Designing a nanobody against a bacterial HigA antitoxin

The surface covered by this nanobody is a patch of helices and neighbouring loops on a bacterial addiction module antidote protein of the HigA family. The helices present methionine, phenylalanine and leucine side chains alongside acidic ones, while an adjoining loop is rich in prolines and basic residues.

Target sequence: MRLKSPTTTNNVSRKLPKNRPPTHPGEMLLEEFIKPLNITQTKLAQKLGVSYPRLNEIIKGRRSVTPDTALRLSYVLGMSADFWLGLQQDWDLWHAMNGPKAIEIQKLQPLSIVRENLA

Starting nanobody: EVQLLESGGGEVQPGGSLRLSCAASGFTLGYFIMSWYRQAPGKQREWVSTIEFDGKTYYAESVKGRFTISRDNAKNTLYLQMSSLRAEDTAVYYCAKVLLAIVLLGLEDPEPNYWGQGTLVTVKP

Every structure and every statement about binding here comes from computation rather than experiment. Residues are numbered sequentially along each chain, not by an antibody scheme. Each step mutates the parent sequence, meaning the best design so far, and is compared with it. The binder's three recognition loops are called CDR1, CDR2 and CDR3.

Step 1. L100F, in CDR3, has a negative predicted effect. In the parent sequence, binder Leu100 rests against target Met28, and its backbone forms a hydrogen bond with target Glu32. Phenylalanine is also hydrophobic, but its rigid ring may fit this space poorly. The mutant cannot be placed reliably on the target, so its contacts are unknown.

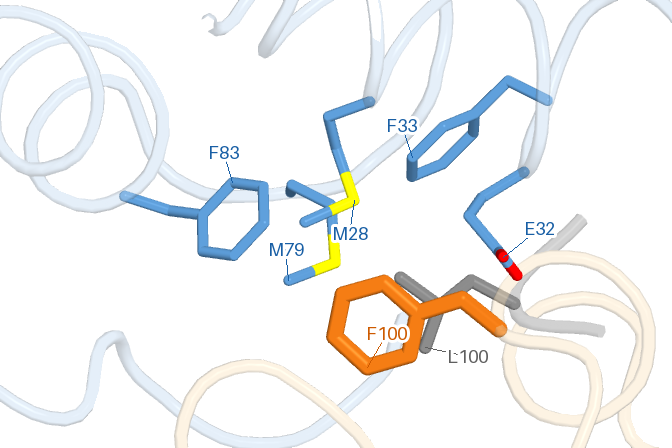
L100F is shown with the old side chain in gray, the new one in orange, and target Met28, Glu32, Phe33, Met79 and Phe83 in blue. Only one of the repeated predictions is pictured each time, with dashes for its possible hydrogen bonds; the text follows the consensus of the predictions, so the two can differ.

Step 2. With F27D, in CDR1, the modelled interaction gets much weaker. Binder Phe27 hydrogen-bonds to target Arg20 through its backbone, which aspartate could also do, so this contact does not explain the loss. No dependable binding mode emerges. Perhaps exchanging an aromatic ring for a small charged group unsettles the loop.

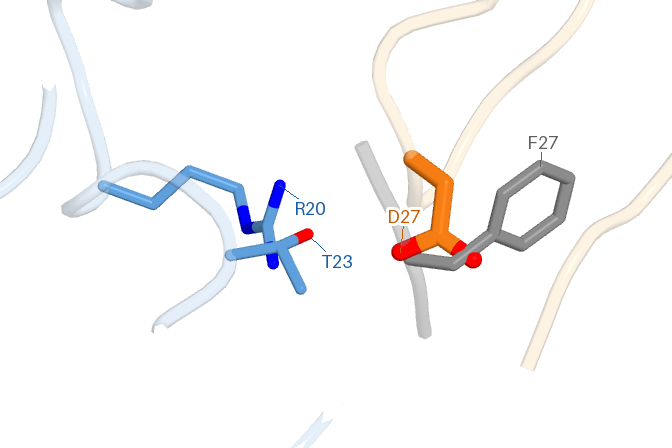
F27D is shown beside target Arg20 and Thr23.

Step 3. The CDR1 double mutant F27S/F32W is expected to be a much weaker binder. It removes the ring at binder position 27 and enlarges binder Phe32, which lies against target Met28 and Glu32. The resulting complex is too uncertain to interpret, and either mutation could be responsible.

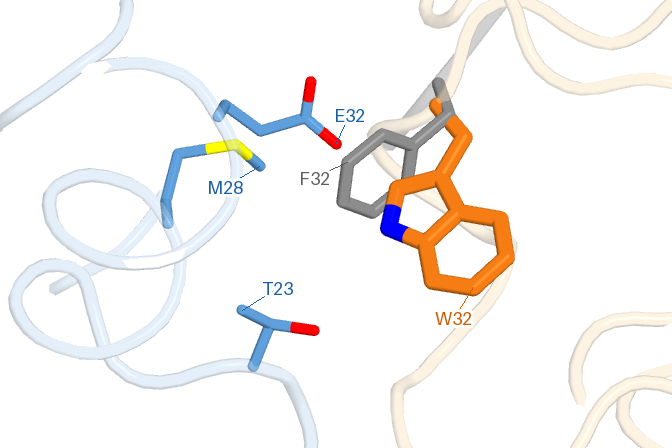
F32W appears with target Thr23, Met28 and Glu32.

Step 4. L99S, in CDR3, weakens the modelled interaction. Binder Leu99 sits against target Glu32 and Pro36. The small, polar serine probably cannot cover the proline ring and the glutamate's carbon chain as leucine does, although there is no trustworthy structure to confirm this.

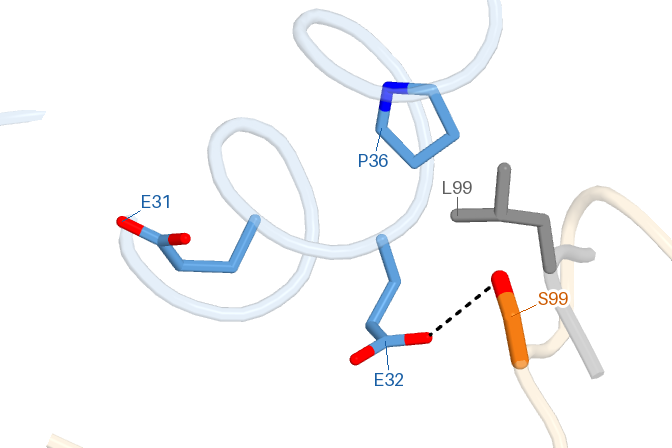
L99S is drawn near target Glu31, Glu32 and Pro36.

Step 5. For L100V, the predicted effect is strongly negative, and the binder's placement becomes uncertain. Valine is shorter than leucine and branches next to the backbone, so it may fall short of target Met28 or disturb the backbone hydrogen bond to target Glu32. Together with step 1, this suggests that hydrophobicity alone is not enough here.

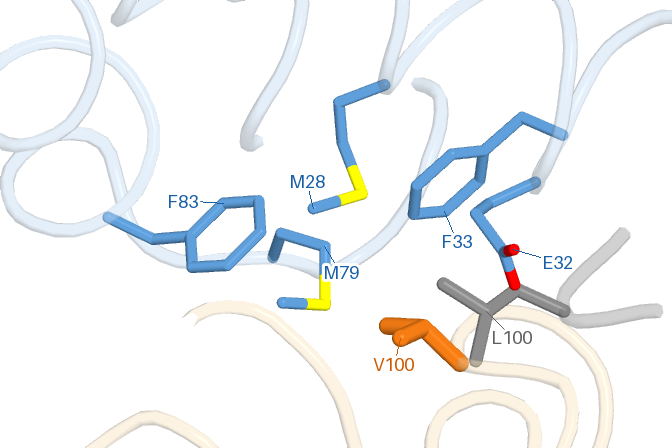
L100V is shown among target Met28, Glu32, Phe33, Met79 and Phe83.

Step 6. Y31L/K97H, spanning CDR1 and CDR3, makes the modelled interaction much weaker. Binder Tyr31 contacts target Pro22, Thr23, Met28 and Leu87 and hydrogen-bonds to Asp90, while binder Lys97 forms a salt bridge with target Glu32. Leucine has no hydroxyl and histidine is mostly uncharged, so both target acids may lose a partner. The mutant has no well-defined pose, and the two effects cannot be separated.

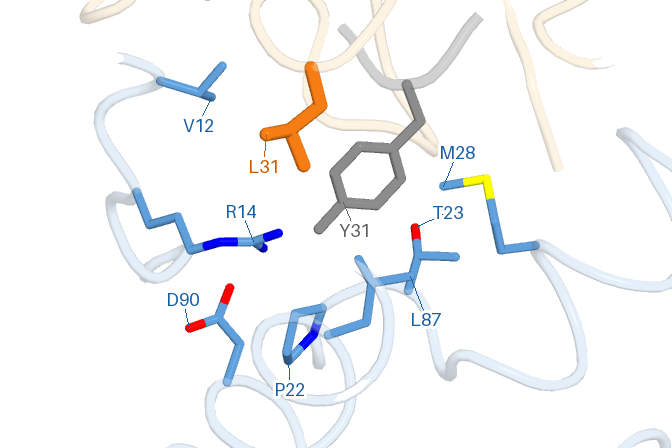
Y31L appears with target residues including Pro22, Thr23, Met28, Leu87 and Asp90.

Step 7. Y31Q/L100G is expected to give a much weaker binder. Glutamine gives up the ring that meets target Met28 and Leu87, and glycine removes the Leu100 side chain while making CDR3 more flexible. Either could be costly, but the new contacts cannot be established.

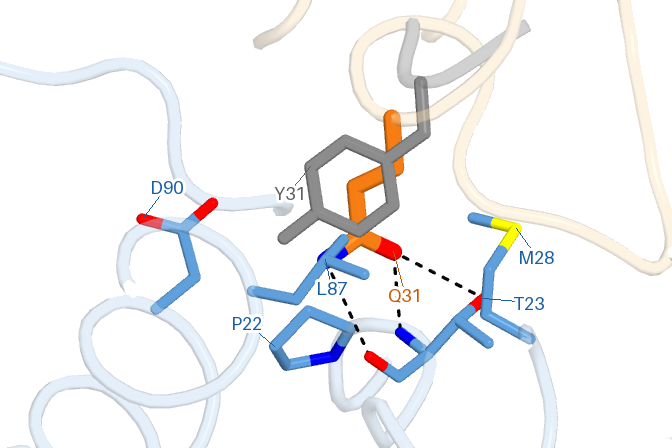
Y31Q is drawn with target Pro22, Thr23, Met28, Leu87 and Asp90.

Step 8. F32T has an essentially neutral predicted effect. Where binder Phe32 lies against target Met28 and Glu32, threonine only grazes Glu32. The binder shifts, and its framework residue Ala74 meets target Lys15, which may offset the lost packing. The starting design remains the parent sequence.

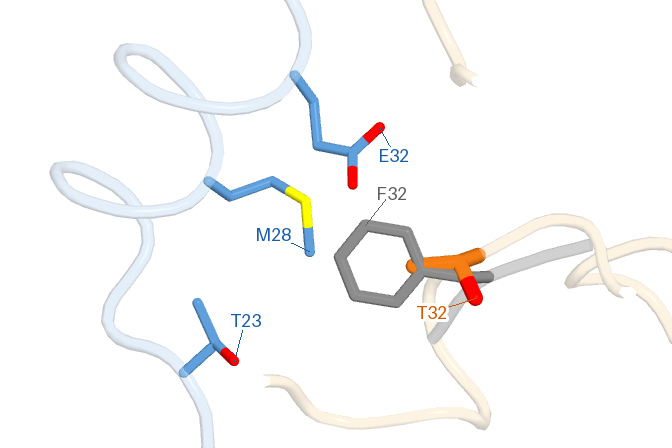
F32T is shown beside target Thr23, Met28 and Glu32.

Step 9. After L99I, the modelled interaction gets weaker. Isoleucine matches leucine in size and is similarly hydrophobic, so the fit against target Glu32 and Pro36 may depend on where the side chain branches. The model offers no reliable view of the new arrangement.

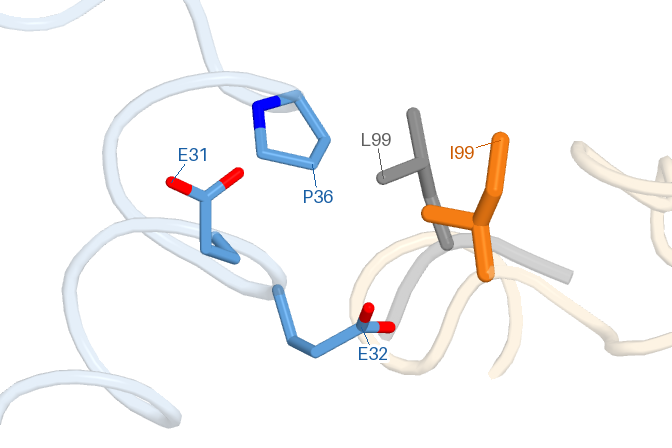
L99I appears near target Glu31, Glu32 and Pro36.

Step 10. The predicted effect of T28Q/Y31T, both in CDR1, is negative. Binder Thr28 is tied to target Thr23 by hydrogen bonds involving backbone and side-chain atoms. The longer glutamine may upset that geometry, and threonine at position 31 is probably too short to reach target Asp90. With the pose unresolved, both explanations stay open.

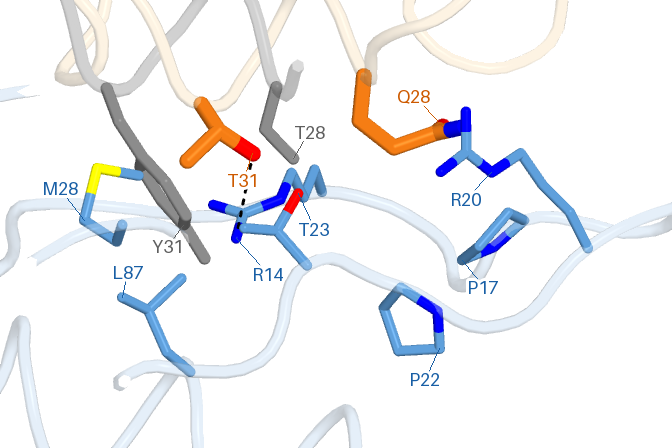
T28Q/Y31T is shown with target Arg14, Pro17, Arg20, Pro22, Thr23, Met28 and Leu87.

Step 11. The L99Y mutant is expected to be a weaker binder. It finds no convincing position on the target, and tyrosine may be too bulky beside target Glu32 and Pro36. Smaller, differently branched and larger replacements all fare worse, which suggests a preference for leucine's shape.

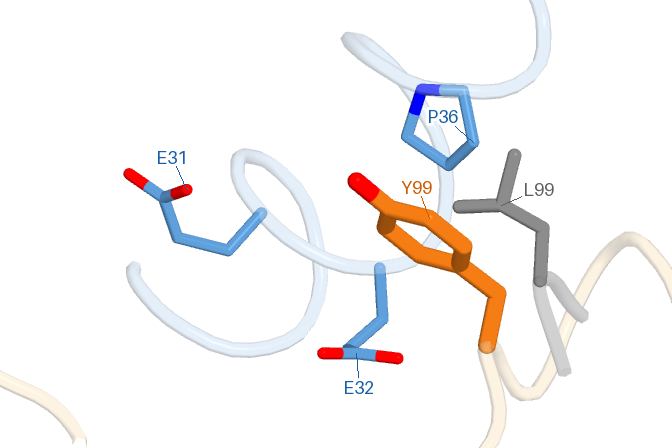
L99Y is drawn beside target Glu31, Glu32 and Pro36.

Step 12. With F53W, in CDR2, the modelled interaction gets stronger. Binder Phe53 contacts target Met79, whereas tryptophan reaches both Met79 and Phe83 as the binder shifts. The larger indole ring plausibly covers more of this hydrophobic patch. F53W is carried forward into the parent sequence.

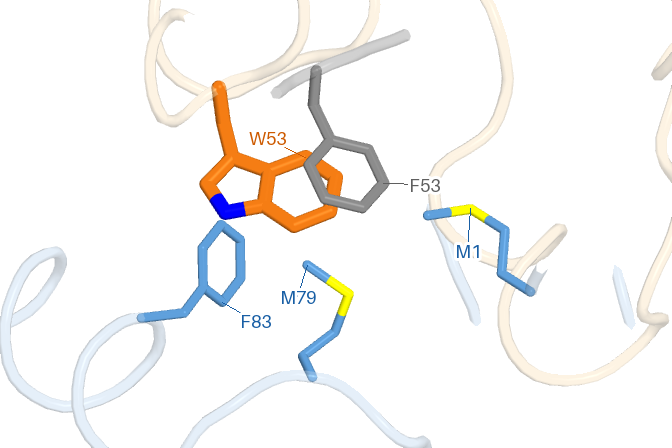
F53W is shown with target Met1, Met79 and Phe83.

Step 13. G106H, in CDR3, leaves the modelled interaction about the same. Neither glycine nor histidine makes a lasting contact with the target from this position. Binder Ala74 gains a contact with target Lys15, without evident benefit, and the mutation is not kept.

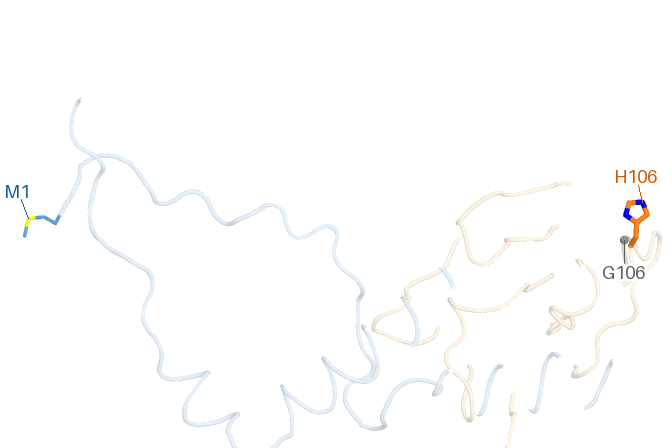
G106H appears with target Met1.

Step 14. The CDR3 pair L100V/L107E has a strongly negative predicted effect. In the current parent sequence, binder Leu100 nestles among target Met28, Glu32, Phe33 and Phe83, while binder Leu107 has no persistent target contact. The mutant cannot be positioned with confidence. Given step 5, valine is the likely cause, though the added charge may contribute.

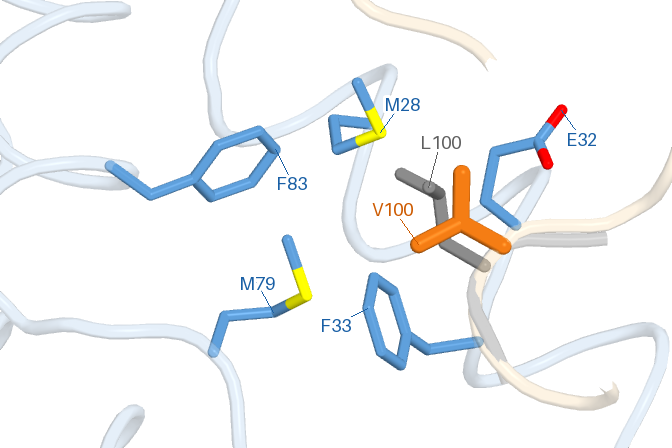
L100V is drawn with target Met28, Glu32, Phe33, Met79 and Phe83.

Step 15. Y31W/N113S, in CDR1 and CDR3, is expected to give a weaker binder. Tryptophan keeps the contact with target Leu87 and the hydrogen bond to Asp90, but trades target Pro22, Thr23 and Met28 for Arg14, Phe83 and Gly86. Binder Thr28 gains contacts with target Arg20 and Pro22, while serine loses the glancing contact of binder Asn113 with target Glu32. These exchanges do not clearly explain the decline.

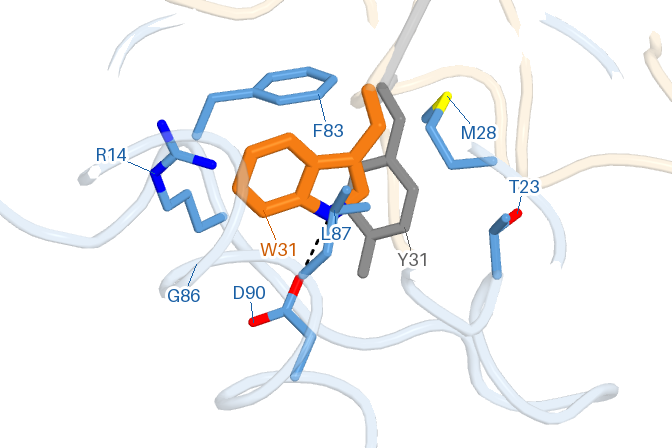
Y31W is shown among target Arg14, Thr23, Met28, Phe83, Gly86, Leu87 and Asp90.

Step 16. With I33A/V103I, in CDR1 and CDR3, the modelled interaction gets weaker. Binder Val103 lies against target Gly78 and Met79, whereas isoleucine only brushes target Arg2, and binder Leu105 loses its contact with target Leu37. Binder position 33 makes no consistent target contact before or after, but it might support the loops. Either mutation could therefore disturb CDR3 packing.

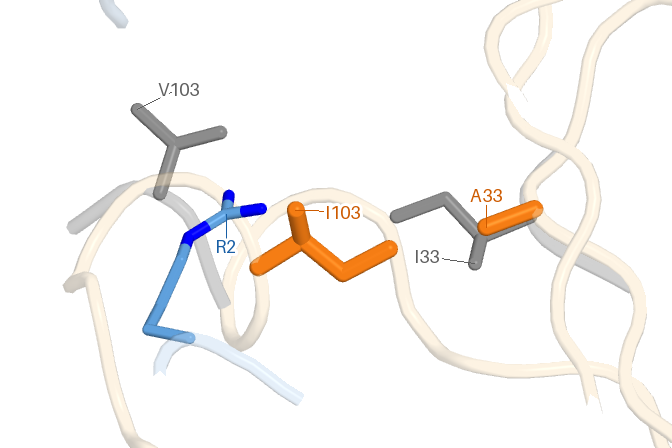
I33A/V103I is shown with target Arg2, with the old binder superimposed on the new pose.

Step 17. For the CDR1 pair F27W/Y31R, the predicted effect is strongly positive. Binder Arg31 replaces tyrosine's hydrogen bond to target Asp90 with a salt bridge and lies along target Gly86 and Leu87, leaving Pro22, Thr23 and Met28. Binder Phe32 now meets target Thr23, and binder Thr28 exchanges its backbone hydrogen bond to Thr23 for contacts with target Pro17 and Pro22. Binder Trp27, like the phenylalanine before it, only skims the target. Charge pairing is an attractive explanation, but the mutations are not tested separately. Both join the parent sequence.

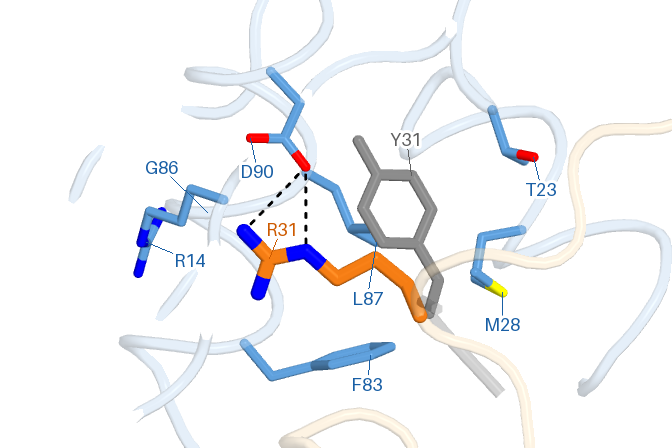
Y31R appears among target Arg14, Thr23, Met28, Phe83, Gly86, Leu87 and Asp90.

Step 18. R31Y/Y58N, in CDR1 and CDR2, makes the modelled interaction much weaker. Binder Tyr31 resumes its earlier contacts, with a hydrogen bond to target Asp90 in place of the salt bridge. Binder Thr28 regains its backbone bond to target Thr23 but leaves Pro17, and binder Phe32 and Leu104 part from target Thr23 and Phe33, respectively. Binder position 58 has no stable target contact in either form, so the result points to the value of Arg31, although an indirect effect of Y58N remains possible. Neither mutation is kept.

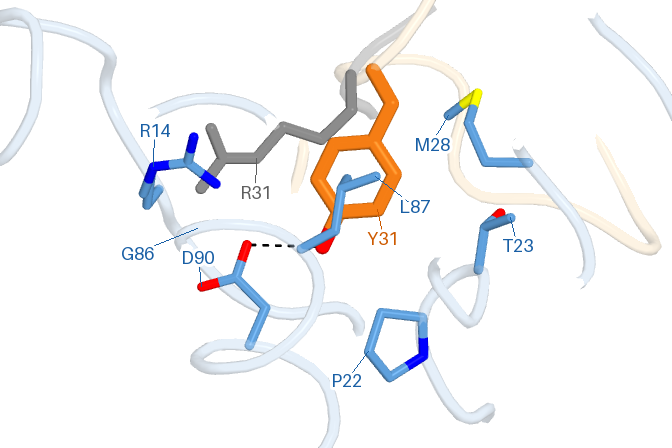
R31Y is drawn with target Arg14, Pro22, Thr23, Met28, Gly86, Leu87 and Asp90.

The best design overall carries F27W/Y31R/F53W. It is expected to be a much stronger binder than the starting nanobody, and its interface is predicted with moderate confidence.

Final nanobody: EVQLLESGGGEVQPGGSLRLSCAASGWTLGRFIMSWYRQAPGKQREWVSTIEWDGKTYYAESVKGRFTISRDNAKNTLYLQMSSLRAEDTAVYYCAKVLLAIVLLGLEDPEPNYWGQGTLVTVKP

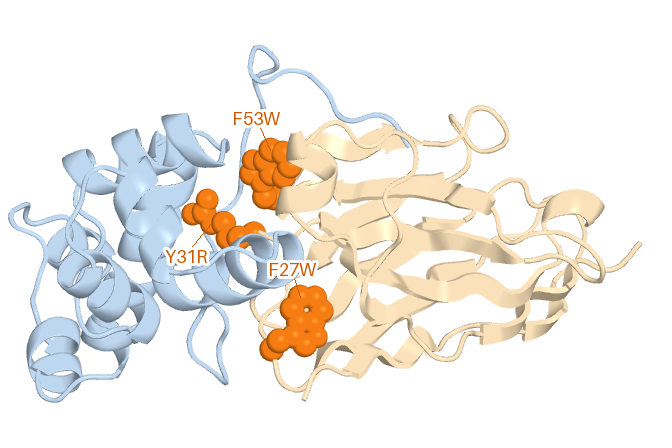
The whole final complex is shown with the target in pale blue, the binder in pale orange, and the side chains changed by F27W/Y31R/F53W as orange spheres.

Against this target, the predictions favor closely fitted hydrophobic side chains combined with positive charges that meet the target's acids. Binder Arg31 pairs with target Asp90 and binder Lys97 with target Glu32, although neither position is mutated alone. Tryptophan at binder position 53, covering target Met79 and Phe83, is the one gain traced to a single mutation. In CDR3, leucine is preferred at position 99, against target Glu32 and Pro36, and at position 100, among target Met28, Phe33 and Phe83. Binder Ala101, Leu104 and Leu105 extend this hydrophobic surface over target Phe33, Leu37 and Met79, but alternatives there are untested. In CDR1, the favored design keeps Thr28 against the target's proline-rich loop and an aromatic residue at position 27, perhaps to support its own loop.

The predictions argue against replacing binder Leu99 or Leu100, even with similar side chains, and against small polar or acidic residues at position 27. Binder positions 32 and 106 appear more tolerant, accepting threonine and histidine, respectively, with little predicted change.